# Design review: a minibinder against an Enterobacterales N-acetyltransferase domain-containing protein

## The starting design and how it sat

The starting design was a 76-residue minibinder that lay along an exposed strand of its target, an N-acetyltransferase domain-containing protein from Enterobacterales. All structures and binding effects described here were computed, and none was measured.

Target sequence: MTLQIRQATLADSVLLNEMGFRIYRAHFQHMWVSEAEMNDFLVSEYSLSTLEKSLRDRSVSWYVAETDRPIGFAKLTWQSTIPETELSGVLLNKLYLCPAETSKRYGQLMFERIKELARSNGKDFLWLEVLEQNERARKFYDKQGMQFIKAIVFETASQRSILKIMGISL

Starting binder sequence: MNKEEFKESLRELFREMGGILVVRAFLESGRIVIFSLDQEELERLMEEYIAENPSRDDFSESDFFRYLARIYSARQ

In silico complex, binder last:
């Protein structure tokens, strides 16, 4: 199956809502102390109203990864500054594949396409945040040539997590 | 934790974060607040939080960060 990566439109809001909840839970549910907090986070990120607003926002773009069916998605913010630095560029907010599709090949193909999109949009820097405890993702981004920049705290009522910010020159 | 243990725990976290504490707090309203503390701000806000809770002898970092998130949320 050939992987296609296409820009999402408002017509994809229901698809992204369904994939967002399902794929996030599959990867991260075990990392949350409070399921209620996780569900609130999912609503804040993937509710239909959030997605419709985000899909209308010109500073943000969503992408759907497809083979014979949708298998994942990505979200970019086209210009964002790393907190407490002067480093600014494209923020890769989300890059997710169904667990069965997280082979090295599709993740790398998506990441390469994202870099191509950023370069063609005139950007020279790409950055992202990854949970410290997500070793698989951290190793993947290391292999793509991304470098650690700083850490920040993610805090909820029930737990504290560390997010590592990684970046790459384009 | 008593108030002295609480303060030292936050100072240790601050040192581990490299001398500036950047926090992203997720609020019950579904809102995300990000804020940064240097050493002077951390010390001042710890003392303000303790002063607002004069009878309390059981402090937690999570309660403190929620307190801070509400302050910074109101100012954004």
């Amino acid at each position: 199956m050939t992987l296609q990566i296409r820009q999402a439109t408002l017509a994809d809001s229901v698809l992204l809502n369904e994939m967002g909840f399902r794929i996030y839970r599959a990867h991260f549910q075990h990392m949350w102390v409070s399921e209620a907090e996780m569900n609130d986070f999912l609503v804040s990120e993937y509710s239909l109203s959030t997605l419709e607003k985000s899909l209308r926002d010109r500073s943000v773009s969503w992408y759907v990864a497809e083979t014979d069916r949708p298998i994942g998605f990505a979200k970019l913010t086209w210009q964002s500054t790393i907190p407490e630095t002067e480093l600014s560029g494209v923020l890769l907010n989300k890059l997710y594949l169904c667990p069965a599709e997280t082979s090295k090949r599709y993740g790398q193909l998506m990441f390469e396409r994202i870099k191509e999109l950023a370069r063609s949009n005139g950007k020279d820097f790409l950055w992202l945040e990854v949970l410290e405890q997500n070793e698989r993702a951290r190793k993947f981004y290391d292999k793509q040539g991304m470098q650690f920049i700083k850490a920040i705290v993610f805090e909820t009522a029930s737990q504290r997590s560390i997010l590592k910010i990684m970046g790459i020159s384009l | 934790m008593n108030k002295e243990e609480f303060k030292e725990s936050l100072r240790e976290l601050f040192r581990e974060m490299g001398g500036i504490l950047v926090v992203r707090a997720f609020l019950e309203s579904g809102r995300i607040v990000i804020f940064s503390l240097d050493q002077e701000e951390l010390e001042r806000l710890m003392e303000e939080y303790i002063a607002e809770n004069p009878s309390r002898d059981d402090f937690s970092e999570s309660d403190f960060f929620r307190y801070l998130a509400r302050i910074y949320s109101a100012r954004q």

The binder's first strand paired with the target through backbone hydrogen bonds, joining binder Val22, Arg24 and Phe26 to the stretch from target Val153 to Glu155. Arg24 also formed a salt bridge with target Glu129, while Phe26 lay between that stretch and a target helix. Binder Ile20 and Ser36 met the target loop carrying Glu84. The binder's first helix rested on target Ala151, Val153 and Arg160, and its third helix faced target Glu155, Ala157 and Arg160.

Each candidate carried one binder mutation, made in the best design so far and ranked against it.

## The binder's strands and the target's Glu84 loop

Val22→Ala shortened a first-strand residue that touched target Glu84 and Ile152 and shared a backbone hydrogen bond with Val153. The candidate ranked lower. Alanine kept the backbone bond and the Ile152 contact but no longer reached Glu84, suggesting that valine's branches helped fill the space between the target's strand and loop.

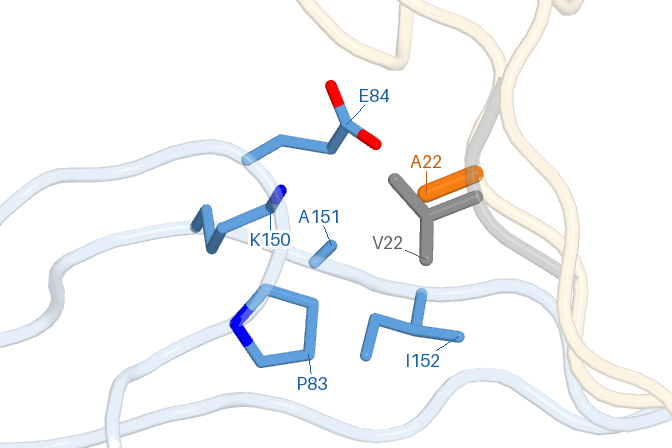
Val22→Ala is shown with the old side chain in gray, the new one in orange, and target residues including Glu84 and Ile152 in blue. These views use one predicted model apiece and draw its polar contacts as dashes; the text goes by what most predictions agree on, which may be fewer bonds.

Val23→Phe put an aromatic ring at the next position, where valine rested against target Val153. This ranked far lower, and the binder could not be placed on the target with confidence. The ring was probably too large for the space beside the paired strands.

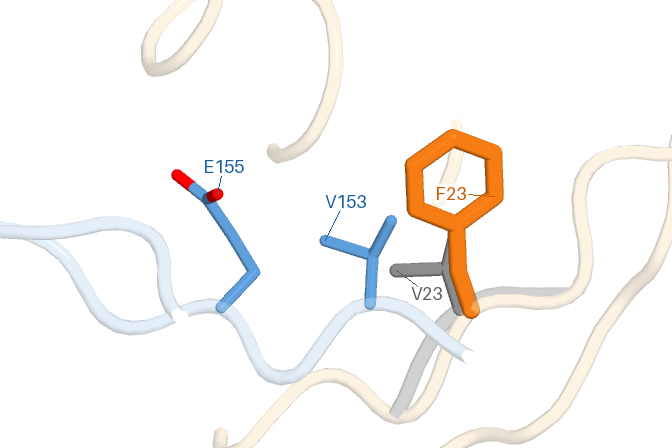
Val23→Phe is shown beside target Val153 and Glu155.

On the second strand, Ser36→Gln lengthened a side chain that lay against target Glu84 and hydrogen-bonded to it. The result was a far lower rank, with no reliable model of the complex. Glutamine can also donate hydrogen bonds, so its extra length was the likelier problem.

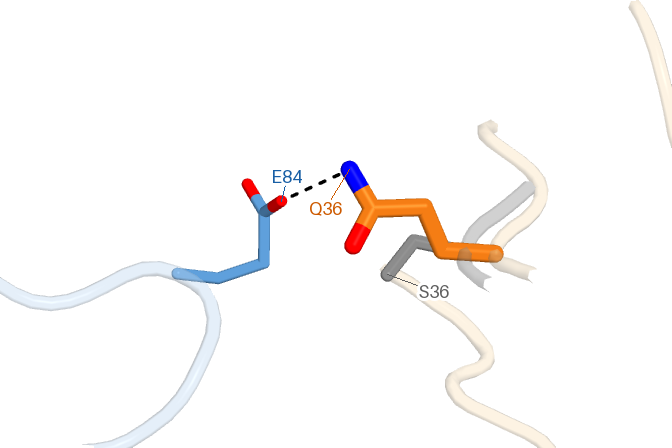
Ser36→Gln appears next to target Glu84.

## The third helix and the target's Arg160

Glu61→Leu replaced a third-helix residue that formed a salt bridge with target Arg160. The candidate ranked higher and became the best design so far. Leucine lay against the same arginine without any charge pairing. Arginine offers a hydrocarbon stem as well as a charged tip, and covering it may have been worth more than a salt bridge competing with water.

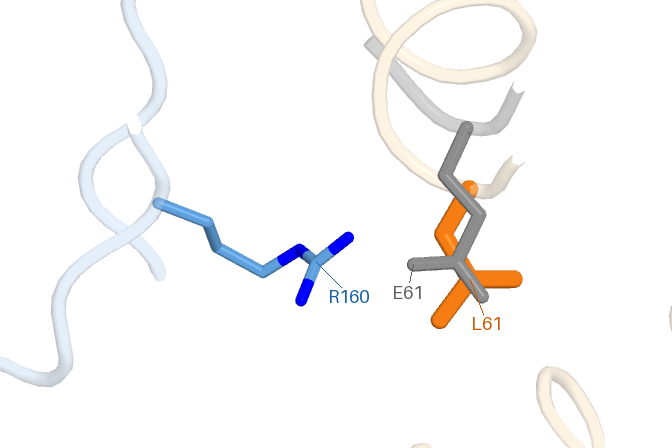
Glu61→Leu is drawn with target Arg160.

Farther along that helix, Ser73→Glu added a charge at a position with no lasting target contact. The rank was essentially unchanged, and Ser73 stayed. Glutamate found no stable partner on the target either, which would explain the neutral result.

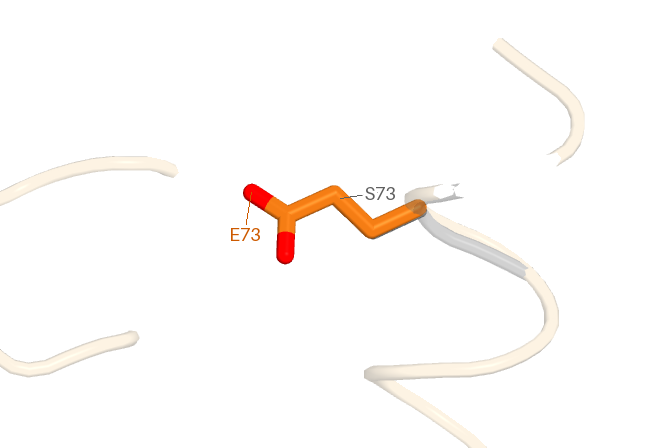
Ser73→Glu is shown with no target residue near enough to draw.

Ser62→Trp enlarged a residue that, in the Leu61 design, hydrogen-bonded to target Glu155 and Arg160. It ranked far lower. Tryptophan spread across target Ala157, Ser158, Gln159 and Arg160, but the hydrogen bonds disappeared and binder Arg66 lost its contact with Ala157. The added surface apparently could not make up for disturbing a close polar fit.

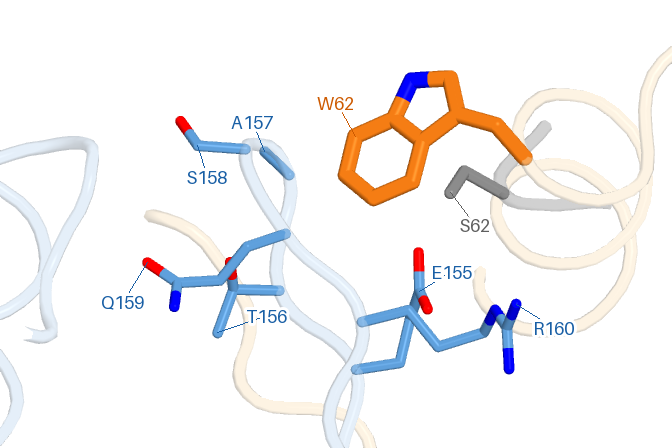
Ser62→Trp is shown against the target segment from Glu155 to Arg160.

## Around the target's Ile152 and Val153

Ile34→Glu placed an acid on the second strand, where isoleucine had made no persistent contact with the target. This candidate ranked higher, so Glu34 was carried forward with Leu61. The glutamate only grazed target Pro83 and Ile152, too little to explain the gain. A longer-range electrostatic effect was possible, though no salt bridge appeared.

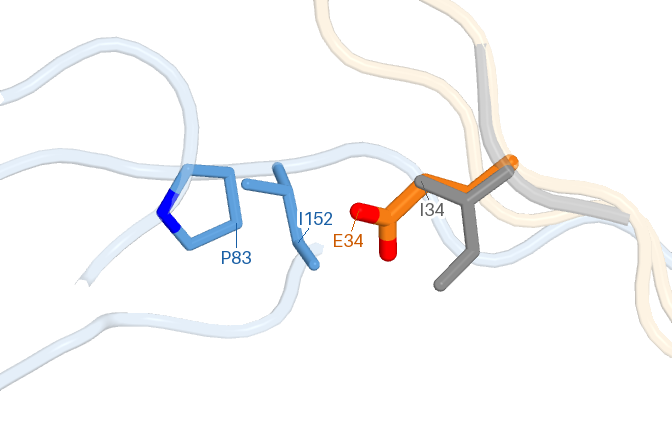
Ile34→Glu appears with target Pro83 and Ile152.

Leu21→Val altered a first-strand residue that only brushed target Val153. The design ranked far lower. Valine made the same faint contact, while binder Leu13, which by then rested on Val153, lost that contact and binder Val22 gained one with target Pro83. Leu21 may have helped position the binder's first helix against its own sheet, although these shifts did not clearly account for so large a drop.

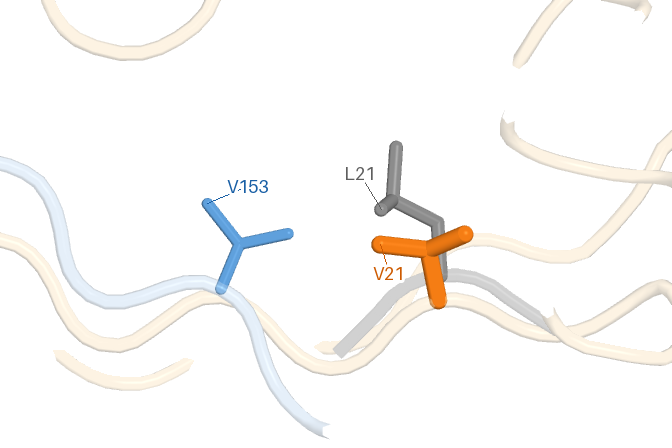
Leu21→Val is drawn beside target Val153.

In the first helix, Met17→Ile changed a side chain that now lay against target Ala151 and Ile162. The two designs ranked about level, and methionine was retained. Isoleucine kept Ala151 and exchanged Ile162 for Val153, while binder Val22 picked up target Pro83. One hydrophobic arrangement seemed to serve about as well as the other.

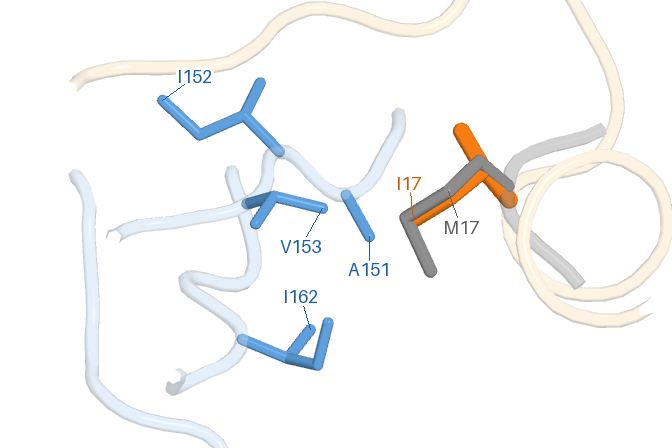
Met17→Ile is shown among target Ala151, Ile152, Val153 and Ile162.

## The paired strands and the positions around them

Arg24→Thr replaced the residue that formed the salt bridge with target Glu129, leaned on Phe154 and made backbone bonds to Val153 and Glu155. It ranked far lower and gave no dependable bound arrangement. Threonine generally suits strands, so the loss more likely reflected arginine's missing charge and reach.

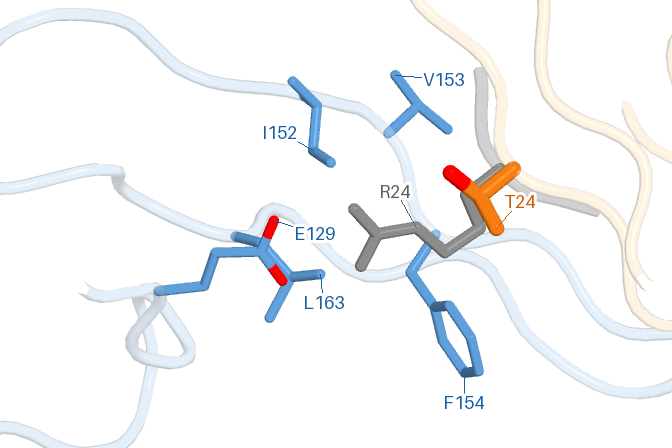
Arg24→Thr is overlaid on the earlier design's pose, with target residues including Glu129 and Phe154.

Glu34→Arg reversed the charge of the side chain that skimmed target Pro83 and Ile152. The candidate ranked lower, leaving Glu34 in place. Arginine held no consistent target contact, and the contacts of binder Leu13 with target Val153 and binder Arg66 with target Ala157 were lost. Glutamate had thus outranked both a neutral and a positive residue, consistent with a preference for negative charge here.

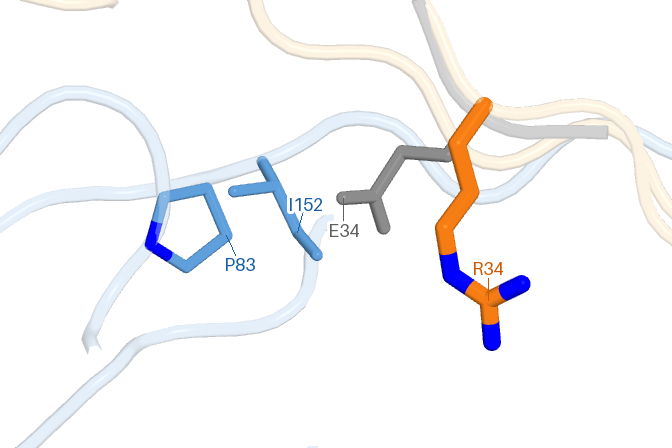
Glu34→Arg is shown near target Pro83 and Ile152.

Phe26→Glu exchanged a ring for an acid at a position nestled among target Asp40, Phe41, Phe154 and Thr156, with a backbone bond to Glu155. A far lower rank followed. Glutamate retained only the backbone bond and the Thr156 contact, although binder Val22 gained target Pro83. The mutation probably both emptied an aromatic pocket and brought a negative charge close to Asp40.

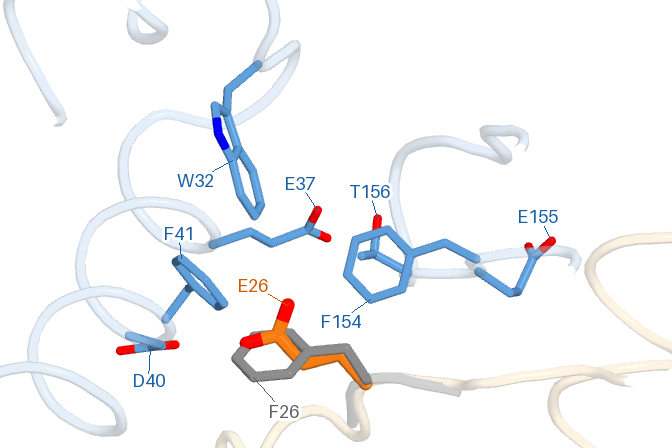
Phe26→Glu is drawn with target residues including Asp40, Phe41, Phe154 and Thr156.

Near the binder's N-terminus, Asn2→Ser changed a loop residue that had no regular contact with the target. The rank held roughly steady, and the mutation was not kept. Serine did not engage the target either. Binder Val22 again gained target Pro83, a contact that appeared in both neutral and lower-ranked candidates and so probably meant little.

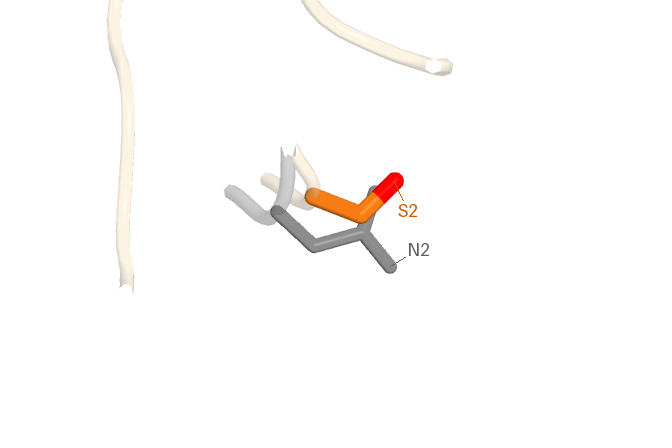
Asn2→Ser appears with no target residue within drawing range.

Arg24→Phe put a large, uncharged ring where arginine paired with target Glu129 and lay along Phe154. This ranked far lower, and the binder's placement became uncertain. Despite the aromatic neighbor on the target, bulk alone did not appear to substitute for a flexible, positively charged side chain.

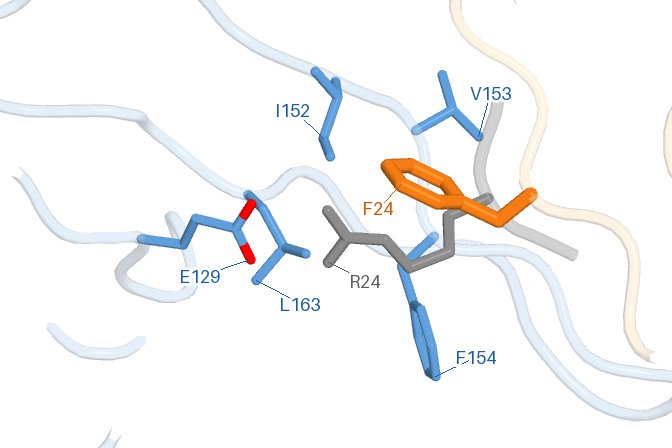
Arg24→Phe is superimposed on the earlier design's pose near target Glu129, Val153 and Phe154.

Phe26→Tyr added a hydroxyl to the ring seated against target Asp40, Phe41, Phe154 and Thr156. The candidate ranked lower. Tyrosine hydrogen-bonded to the backbone of Asp40 and Phe41 and kept the other interactions except that with Thr156, while binder Leu13 came away from target Val153. Accommodating the hydroxyl may have shifted the binder enough to outweigh the new bonds. The loss was smaller than with glutamate, as expected if the ring itself mattered.

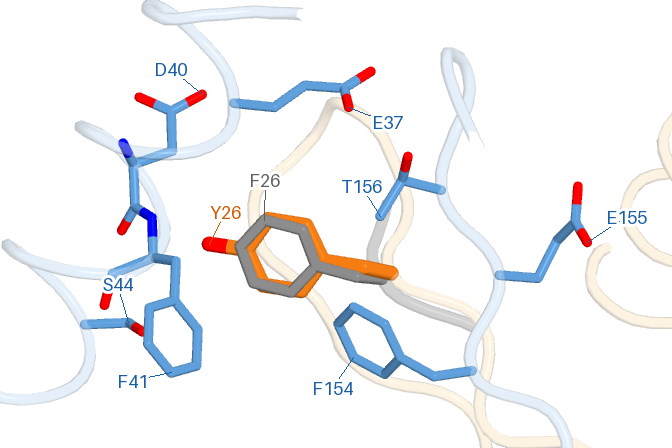
Phe26→Tyr is shown with target residues including Asp40, Phe41, Ser44 and Phe154.

Met17→Gln introduced a polar side chain of similar length where methionine covered target Ala151 and Ile162. It ranked lower. Glutamine made only glancing contact with Ala151, Ile152 and Ile162, while binder Arg24 gained a contact with target Ile152. Since isoleucine had been tolerated, this patch seemed to need hydrophobic character more than a particular shape.

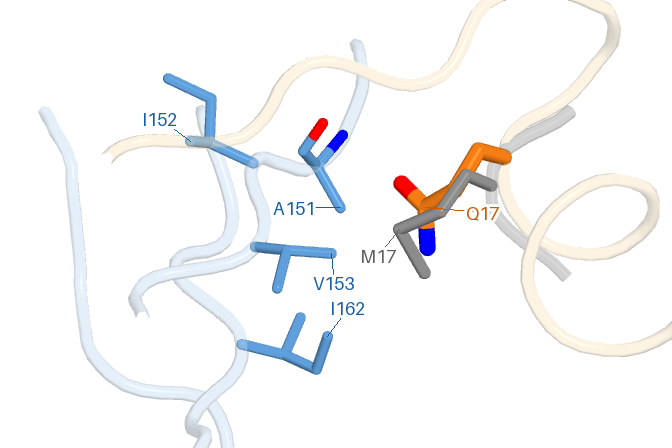
Met17→Gln appears among target Ala151, Ile152, Val153 and Ile162.

In the loop after the first strand, Glu28→Asn neutralized a residue in light contact with target Asp40. The ranking was much the same, so Glu28 remained. Asparagine had no sustained target contact, binder Val22 gained target Pro83, and binder Leu13 lost target Val153. Any repulsion between the two acids was probably minor. The result also suggested that losing the Leu13 contact was not enough by itself to lower a design's rank.

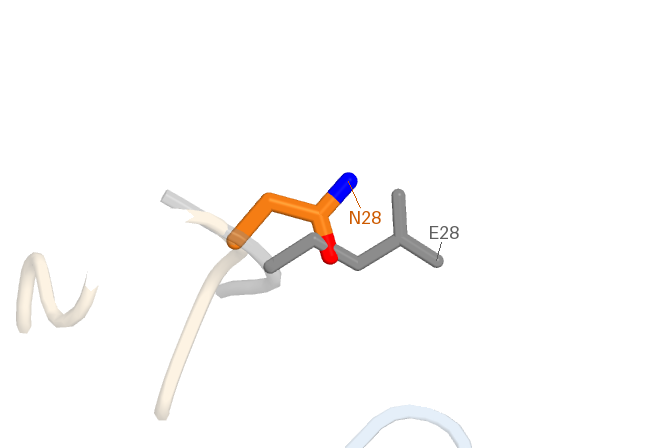
Glu28→Asn is shown without target residues, none being close enough to draw.

Arg24→Asn placed a short, neutral amide at the position that reached target Glu129 and Phe154 from the paired strand. The candidate ranked far lower, with no trustworthy docked structure. Threonine, phenylalanine and asparagine differ widely, but none can form a salt bridge with Glu129, which made that loss the simplest shared explanation.

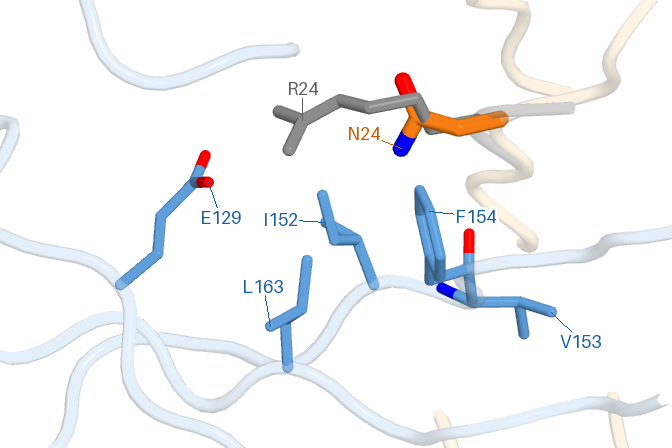
Arg24→Asn is laid over the earlier design's pose, with target residues including Glu129, Ile152 and Phe154.

## The whole interface

The best design overall combined Ile34→Glu/Glu61→Leu. It ranked far higher than the starting design, and its interface was predicted with confidence.

Final binder sequence: MNKEEFKESLRELFREMGGILVVRAFLESGRIVEFSLDQEELERLMEEYIAENPSRDDFSLSDFFRYLARIYSARQ

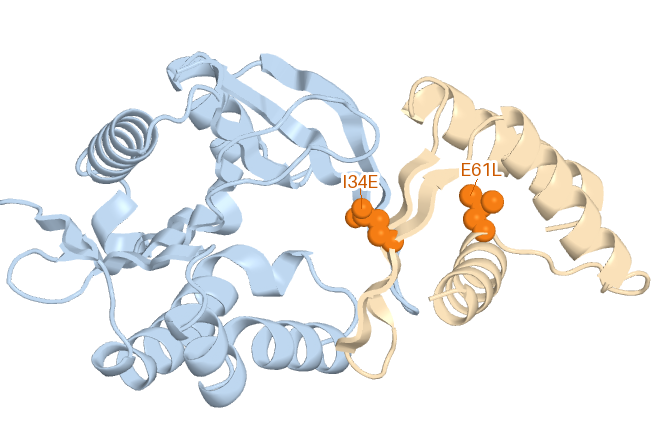
The final complex is shown with the target in pale blue, the binder in pale orange, and the Ile34→Glu/Glu61→Leu side chains as orange spheres.

The predictions favored a binder that paired a strand with target Val153 to Glu155 and anchored it with Arg24 and Phe26. Position 24 called for a long, positive side chain reaching target Glu129. Position 26 did best with a plain aromatic ring against target Phe41 and Phe154. Around these, the models preferred valine at binder positions 22 and 23, leucine at 21, and a hydrophobic residue, methionine or isoleucine, at 17. They also favored small hydrogen-bonding serines at 36 and 62, facing target Glu84 and Glu155, leucine at 61 against target Arg160, and glutamate at 34 for reasons the contacts left open.

For predicted binding, the changes to avoid were removing the arginine at 24, adding bulk at 23, 36 or 62, trimming 21 or 22, adding polarity at 17 or 26, and placing a positive charge at 34. The substitutions tried at binder positions 2, 28 and 73 made little difference, so those sites appeared the freest to vary.